Student: I have a nanobody meant to bind a DUF2750 domain-containing protein from Pseudomonadota, perhaps just one domain of it. I want to learn what makes a binder better here.
The target's sequence: MNNMKILNVQSLNQVKRLDYFIRKVTDCEVIWGSYGESGWLLLSDKNGRKIVPFWPEKEFVNEYNVTHQYEYFPKKMDLYYFLDKWINGLTKDKINIAVFPVMGKESIIITPLELKDLLENELEQYE
The starting nanobody: QVQLVESGGGLAKPGGSLRLSCVATGTISDINDMGWYRQAPGKDRELVAEISSSGRTDYADSVKGRFTISRDDAKNAVYLQMSDLKSEDTAVYYCNIHAGLGGDSPFSDRDYWGQGTRVTVSS

Backbone model:
Amino acid sequence: MNNMKILNVQSLNQVKRLDYFIRKVTDCEVIWGSYGESGWLLLSDKNGRKIVPFWPEKEFVNEYNVTHQYEYFPKKMDLYYFLDKWINGLTKDKINIAVFPVMGKESIIITPLELKDLLENELEQYE
Amino acid sequence: QVQLVESGGGLAKPGGSLRLSCVATGTISDINDMGWYRQAPGKDRELVAEISSSGRTDYADSVKGRFTISRDDAKNAVYLQMSDLKSEDTAVYYCNIHAGLGGDSPFSDRDYWGQGTRVTVSS
Repeated sequence: MNNMKILNVQSLNQVKRLDYFIRKVTDCEVIWGSYGESGWLLLSDKNGRKIVPFWPEKEFVNEYNVTHQYEYFPKKMDLYYFLDKWINGLTKDKINIAVFPVMGKESIIITPLELKDLLENELEQYE
Repeated sequence: QVQLVESGGGLAKPGGSLRLSCVATGTISDINDMGWYRQAPGKDRELVAEISSSGRTDYADSVKGRFTISRDDAKNAVYLQMSDLKSEDTAVYYCNIHAGLGGDSPFSDRDYWGQGTRVTVSS
């Protein structure tokens, strides 16, 4: 992916980034997170609620980690593994998902079940 | 405790074949990715092949068309069929499994590594 595509996609508003995320994740059947020595990156909002960020492609994880100076690396996860295991676990732990966060921009924060519904609806179009 | 046991390494001639096996023992659940890495003397460990829980495969360019990865979830096993072996394939091969321990938290998933099995291709 070239630098112009990276800049153009990151310039999208949060709704368009959600659309891009859903299509790319279901097309490739992988989801990207940020992973380090302590495991997967977990953020907190201003109220102390836990949020896990996910991205549609490796390059956007790299951009986010560099900008925040995190000692984390991109790590992919099989989409069906995510749907089967992570959705239920995140729901039980009351952890929401930040979809495609970009420095300096608003991000959609979504419940695991809402994200599952969006992803499964998109997957049905690949019958 | 979870332990990964590799087997099937050894000595081969150029053009030969070997089949590596790796079986996970102990308490392991929710296996995601399984794979093979290798490390030649003086080099960093590199990915050779991996296979996801849905069967999606990824191969290093240097082994495409010669190696085939497969998995058997009933046995918690991953295999690497190596064909058309070259001297450049000489390395210690390590099994890798990304899996959970059966807890509720998604953050309990970990990478597990085998102790390695040596493959030597002598020209």
How does it sit?

Tutor: Both chains are numbered straight through from their first residue. In the modelled complex all three CDR loops touch the target. In CDR1, the binder's D30 pairs with the target's K85, and its backbone hydrogen-bonds to Y81, which N32 also packs against. In CDR2, E50 and D58 form salt bridges with K76, S52, S53 and S54 hydrogen-bond to D78, and R56 reaches C28 and E29. In CDR3, F107 fills a greasy pocket of W40, L42, V52, W86, L90 and I95, with P106 beside it on W86, G89 and L90. H98 packs on Y35 and K75, D104 pairs with K92, and D111 pairs with K75. Keep in mind that these structures and every effect on binding, however plausible, are computed, not measured.

Student: Let's call the best design so far the reference. With the R56Y variant, does the binder become less sticky toward the target?

Tutor: Yes, it is predicted to be much less sticky, so the reference stays as it is. R56, in CDR2, makes a salt bridge with the target's E29 and hydrogen-bonds to the backbone of C28. The model can't settle where Y56 goes, so its contacts can't be read. A likely reason is charge: tyrosine has no positive charge to offer E29.

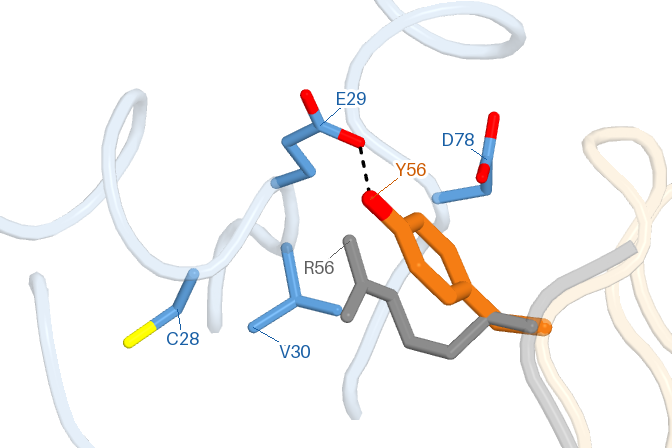
R56Y in close-up, with the old side chain gray, the new one orange, and the target's C28, E29, V30 and D78 blue. Each close-up shows one of several predicted models, with close polar atoms joined by dashes; the text counts only contacts that most of the models share.

Student: Hypothetically, would S53T make this binder worse at binding the target or better?

Tutor: Worse, according to the prediction, and S53 stays. This CDR2 serine hydrogen-bonds to the target's D78. Threonine keeps the hydroxyl and adds a methyl group, but its placement isn't reliably predicted. Perhaps there is little room for the extra bulk; the contacts can't confirm it.

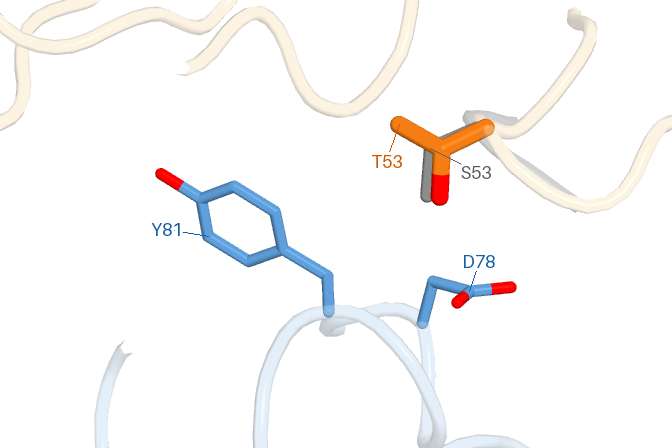
S53T in close-up, with the target's D78 and Y81.

Student: Imagine a version that differs from the reference only by D30G and R110I. How would its affinity compare?

Tutor: Its predicted affinity is far lower, and neither change is kept. D30 in CDR1 holds K85 by a salt bridge and packing, while R110 in CDR3 only grazes Y35. Neither replacement is placed with confidence. Glycine has no side chain to pair with K85, which may explain part of the loss, but the two changes come together and can't be judged apart.

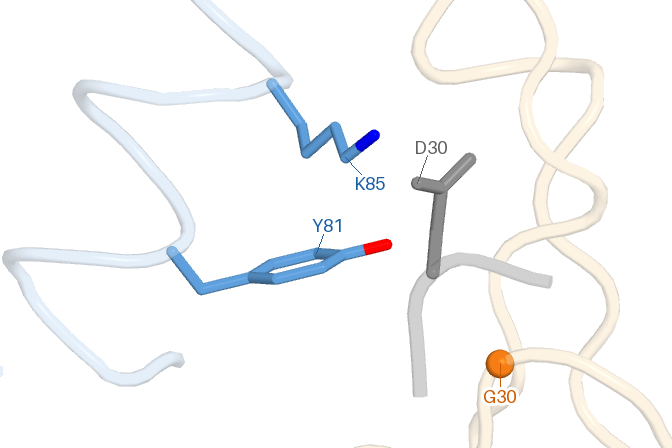
D30G in close-up, with the target's Y81 and K85.

Student: So if I introduce D30E and S108Y, does binding go down?

Tutor: No, it is predicted to hold roughly steady, so the reference doesn't change. E30 keeps the salt bridge and packing with K85, though the backbone hydrogen bond to Y81 goes. S108, in CDR3, has no steady contact, and Y108 does little more than brush D93. Nearby, P106 swaps G89 and L90 for K85. Glutamate probably serves here because it carries the same negative charge as aspartate.

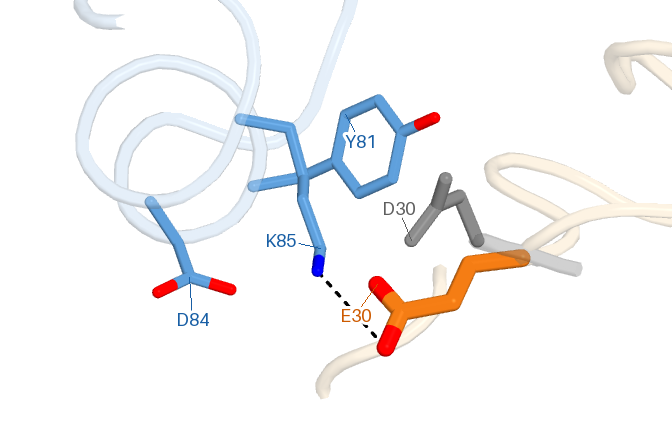
D30E in close-up, with the target's Y81, D84 and K85.

Student: With the F107L and D109E variant, does the binder become less sticky?

Tutor: No, it is predicted to become stickier, and both changes join the reference. L107 packs on the same six pocket residues as F107 did. D109, also in CDR3, only skims Y35, Y81 and W86, whereas E109 hydrogen-bonds to Y81 and W86 and packs on both. Elsewhere H98 gains W40 and R110 gains the backbone of S38, while D30 loses its bond to Y81. Glutamate's extra length may help it reach, but the pair was tried together, so neither earns the credit alone.

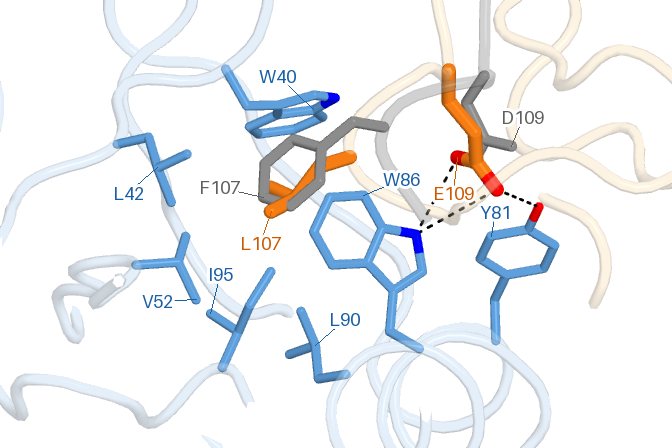
F107L and D109E in close-up, with the target's W40, L42, V52, Y81, W86, L90 and I95.

Student: Would N32D and D33T together make this new reference worse or better?

Tutor: Better, by prediction, and both are carried forward. N32 in CDR1 packs on Y81. D32 still does, and its side chain also hydrogen-bonds to the backbone of D78. That new bond may outweigh the cost of placing a negative charge near D78's own. D33 lightly touches K76, and T33 makes no steady contact. Again, the two can't be separated.

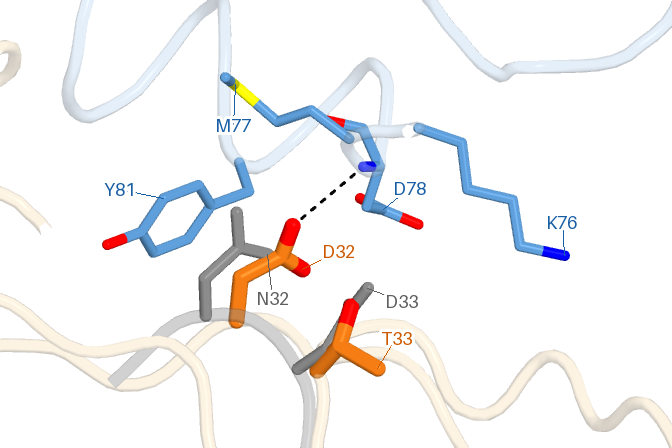
N32D and D33T in close-up, with the target's K76, M77, D78 and Y81.

Student: Imagine the reference with only L107Y changed. How would its affinity compare?

Tutor: Lower than the reference, the model expects, so L107 stays. Y107 still packs on L42, W86 and I95, and it gains packing and a hydrogen bond with D93. But it gives up W40, V52 and L90, and P106 loses L90 too. Tyrosine's polar hydroxyl is probably a poor match for so greasy a pocket.

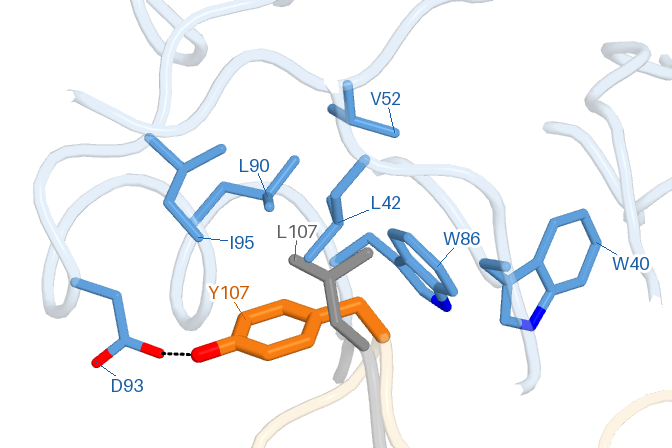
L107Y in close-up, with the target's W40, L42, V52, W86, L90, D93 and I95.

Student: If I introduce D30P and R56Q, does binding go down?

Tutor: Yes, it is predicted to drop, and the reference stands. P30 keeps a backbone bond to Y81 but loses the salt bridge to K85. R56 now pairs with D78, and Q56 merely grazes that area. S29 and E109 pick up contacts with K85, while L107 loses V52. Both changes remove a charge that was paired with its opposite, a plausible reason for the drop, though their shares are unknown.

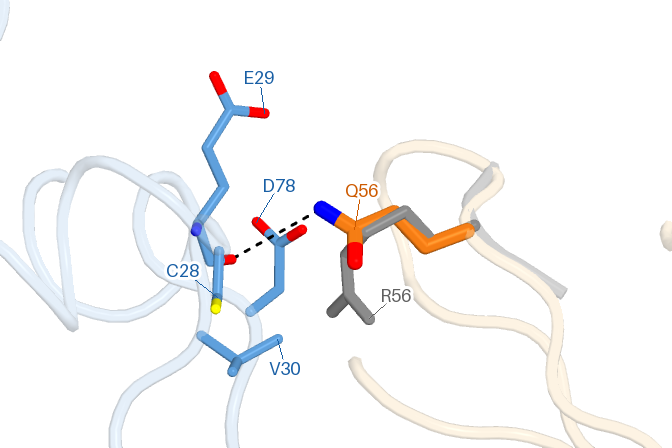
R56Q in close-up, with the target's C28, E29, V30 and D78.

Student: What about A99G? Does the binder become less sticky?

Tutor: No, stickier, by prediction, and G99 enters the reference. Neither alanine nor glycine at this CDR3 position steadily touches the target. The one listed difference is that D30's backbone regains its hydrogen bond to Y81. Glycine is more flexible, so it may let the loop settle differently, but the contacts don't show that.

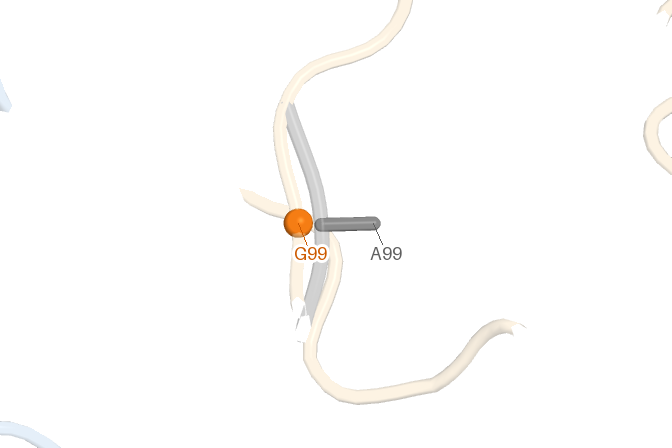
A99G in close-up, where no target residue lies close enough to be drawn.

Student: Would G102A make it worse or better?

Tutor: Better, the prediction says, so A102 is kept as well. This CDR3 residue has no steady target contact before or after, and no other contact changes. Alanine is less flexible than glycine and might steady the loop, but nothing at the interface explains the gain.

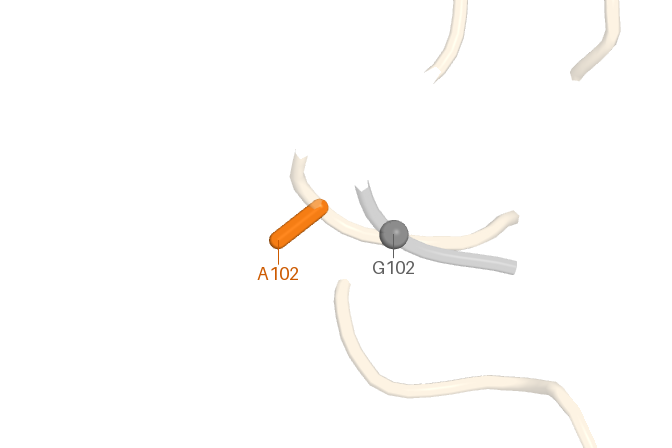
G102A in close-up, where no target residue lies close enough to be drawn.

Student: Now imagine the reference with only R110P. How does its affinity compare?

Tutor: Far lower, by prediction, and R110 stays. In the current reference, R110 packs on Y35 and G39, and its side chain hydrogen-bonds to the backbone of S38. P110 only skims Y35. Around it, H98 loses Y35 and its bond to W40, and E109's backbone loses its own bond to W40. Proline's side chain can't form hydrogen bonds, which probably accounts for some of this.

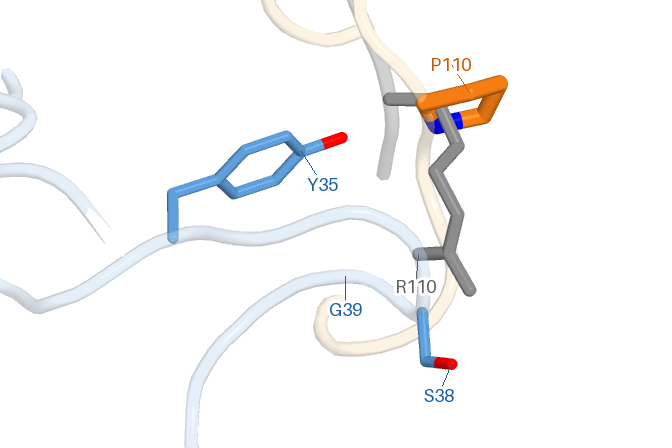
R110P in close-up, with the target's Y35, S38 and G39.

Student: If I introduce D30P by itself, does binding go down?

Tutor: Yes, it is predicted to drop sharply, so D30 remains. This isolates the change seen earlier beside R56Q. P30 keeps the backbone bond to Y81 and the packing on Y81 and K85. What it lacks is the salt bridge to K85, the likeliest reason for the fall. E109 picks up a salt bridge to K85, yet that doesn't rescue the prediction. L107 also loses W40, and R110 loses Y35.

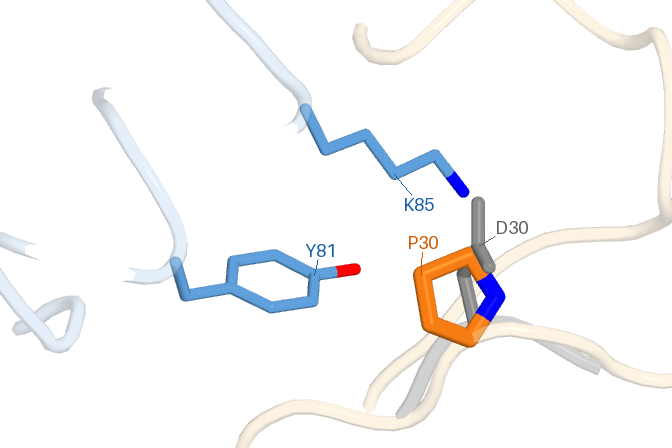
D30P in close-up, with the target's Y81 and K85.

Student: With D111E, does the binder become less sticky?

Tutor: Yes, somewhat less sticky by prediction, and D111 stays. E111 keeps everything D111 has: the salt bridge with K75, packing on Y35 and a backbone bond to Y35. The losses are next door, where H98 no longer bonds to W40 and R110 no longer packs on Y35. The longer side chain may disturb its neighbours, though that is only a guess.

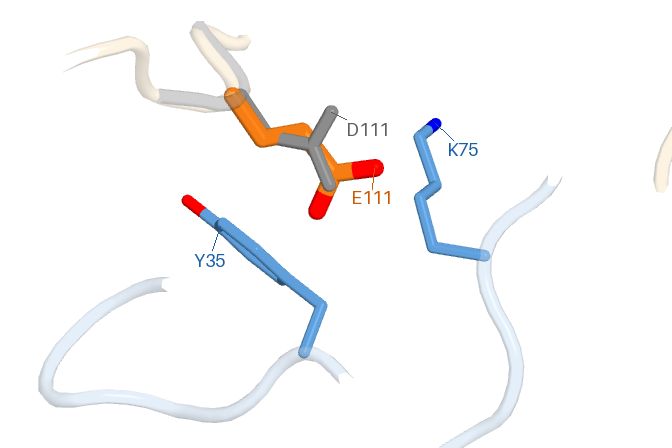
D111E in close-up, with the target's Y35 and K75.

Student: Would G103Y and D111G make this binder worse or better?

Tutor: Much worse, by prediction, and neither is kept. G103, in CDR3, barely meets K92, while Y103 packs on W86, G89, L90 and D93 and hydrogen-bonds to D93. G111 loses the salt bridge to K75, keeping just a backbone bond to the target's E37. The whole binder shifts: Y37 and R45 now pack on F73, while S52 lets go of D78 and D30 of Y81's hydrogen bond. New contacts for a bulky tyrosine apparently don't repay what is lost, but the changes can't be told apart.

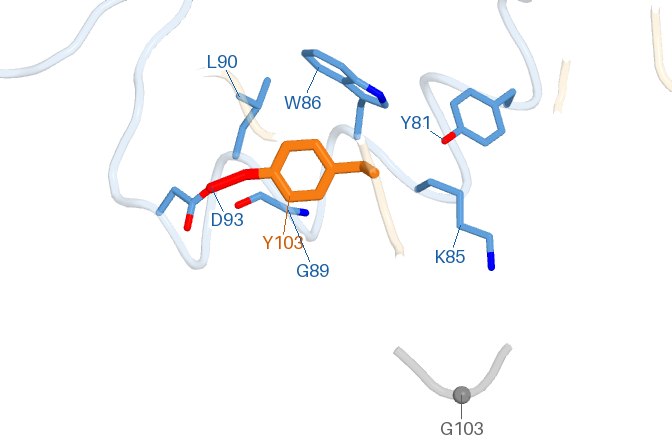
G103Y in close-up, with the old binder laid onto the new pose and the target's Y81, K85, W86, G89, L90 and D93.

Student: And R110S alone? How does its affinity compare with the reference?

Tutor: Lower, the model predicts, so R110 is retained. S110 just grazes Y35, and the bond to S38's backbone and the packing on G39 are gone. H98 and E109 lose their hydrogen bonds to W40, and D111 loses its backbone bond to Y35. Serine is polar but probably too short to replace arginine's reach.

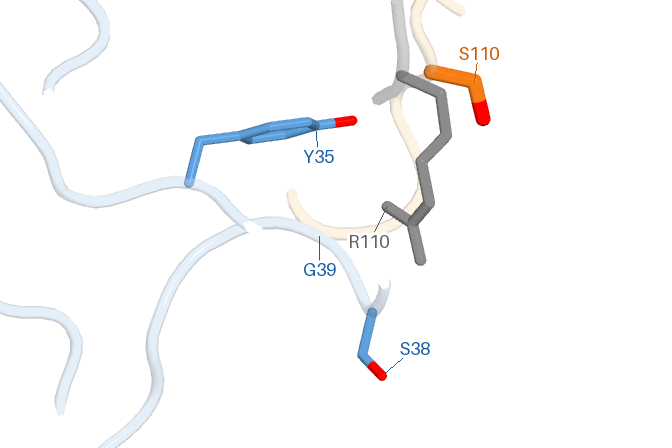
R110S in close-up, with the target's Y35, S38 and G39.

Student: If I introduce R56Q and H98W, does binding go down?

Tutor: Yes, a drop is predicted, and both original residues stay. Q56 hydrogen-bonds to the backbone of E29 but can't form R56's salt bridge with it. W98 still packs on Y35, W40 and K75, but H98's hydrogen bond to W40 is lost. D58 also lets go of K76. Losing the positive charge at 56 may contribute, but the pair leaves the blame shared.

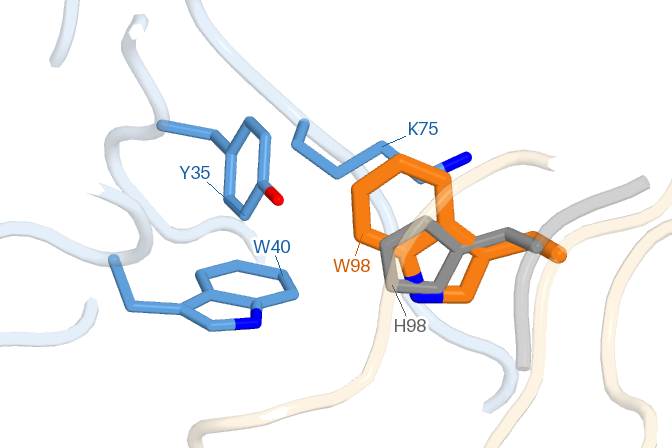
H98W in close-up, with the target's Y35, W40 and K75.

Student: With P106R and R110M, does the binder become less sticky?

Tutor: Yes, much less sticky by prediction, and the reference holds. P106 packs on W86, G89 and L90, and R110 makes its usual contacts around S38. Neither new side chain has a trustworthy position. A charged arginine probably suits that greasy surface poorly, but R110M may be just as much to blame.

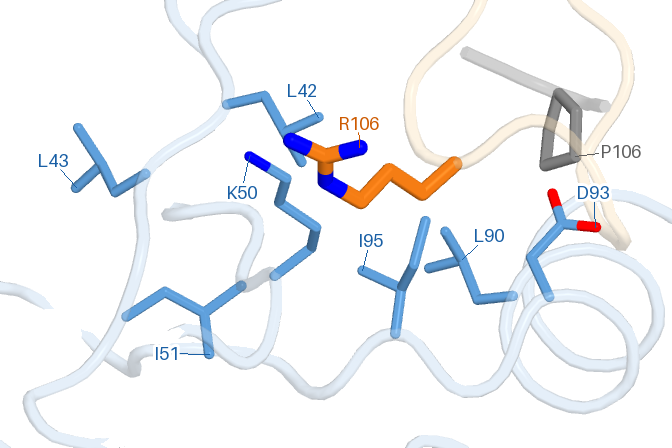
P106R in close-up, with the variant laid onto the earlier design's pose and the target's L42, L43, K50, I51, L90, D93 and I95.

Student: Would S53V and S54A make it worse or better?

Tutor: Much worse, by prediction, so both serines stay. V53 actually packs more on D78 and Y81 than S53, which only skims them in this reference. A54, however, loses S54's hydrogen bond to D78. Greasy side chains can't bond to that charged residue, a likely reason, though the two changes aren't separated.

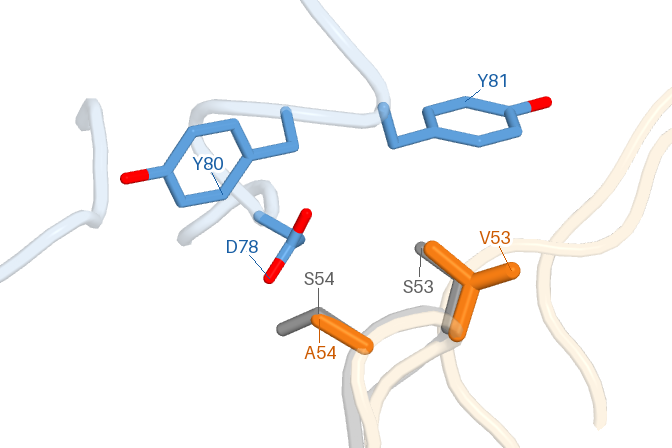
S53V and S54A in close-up, with the target's D78, Y80 and Y81.

Student: So where does the reference end up?

Tutor: The best design carries N32D, D33T, A99G, G102A, F107L and D109E, and is predicted to bind far better than the start.
Its sequence: QVQLVESGGGLAKPGGSLRLSCVATGTISDIDTMGWYRQAPGKDRELVAEISSSGRTDYADSVKGRFTISRDDAKNAVYLQMSDLKSEDTAVYYCNIHGGLAGDSPLSERDYWGQGTRVTVSS

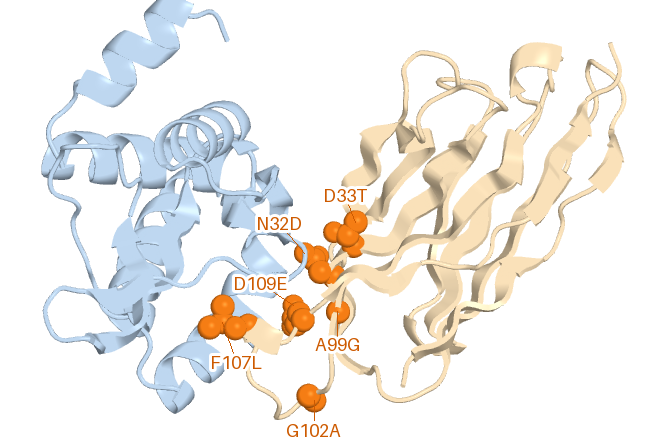
The whole final complex, with the target pale blue, the binder pale orange, and the side chains that differ from the start shown as orange spheres.

Student: What does this target want from a binder, then?

Tutor: The predictions favor matching its charges first. Position 30 wants an acid facing K85: glutamate, tried with S108Y, holds level, while proline alone falls far. Position 56 wants arginine near E29 and D78; tyrosine alone does badly, and glutamine does poorly in both pairs that include it. Position 111 favors aspartate against K75, and even glutamate costs a little something.

Next, keep small hydroxyls by D78. Serine at 53 is favored over threonine, and swapping 53 and 54 together for greasy residues looks costly. Aspartate at 32 seems welcome for its bond to D78's backbone, though it arrived with D33T.

In CDR3, position 107 wants a greasy side chain for the pocket around W40, L42 and W86. Leucine is favored over tyrosine, while its edge over phenylalanine is unproven because D109E came with it. That glutamate, bonding to Y81 and W86, looks useful with the same doubt. Position 110 wants arginine, since proline and serine alone both lose ground. Proline at 106 and histidine at 98 look worth keeping, though each was tested only alongside another change.

Finally, avoid judging by contacts alone. G99 and A102 are predicted to help without touching the target, and Y103 gains contacts in a pair that fares much worse.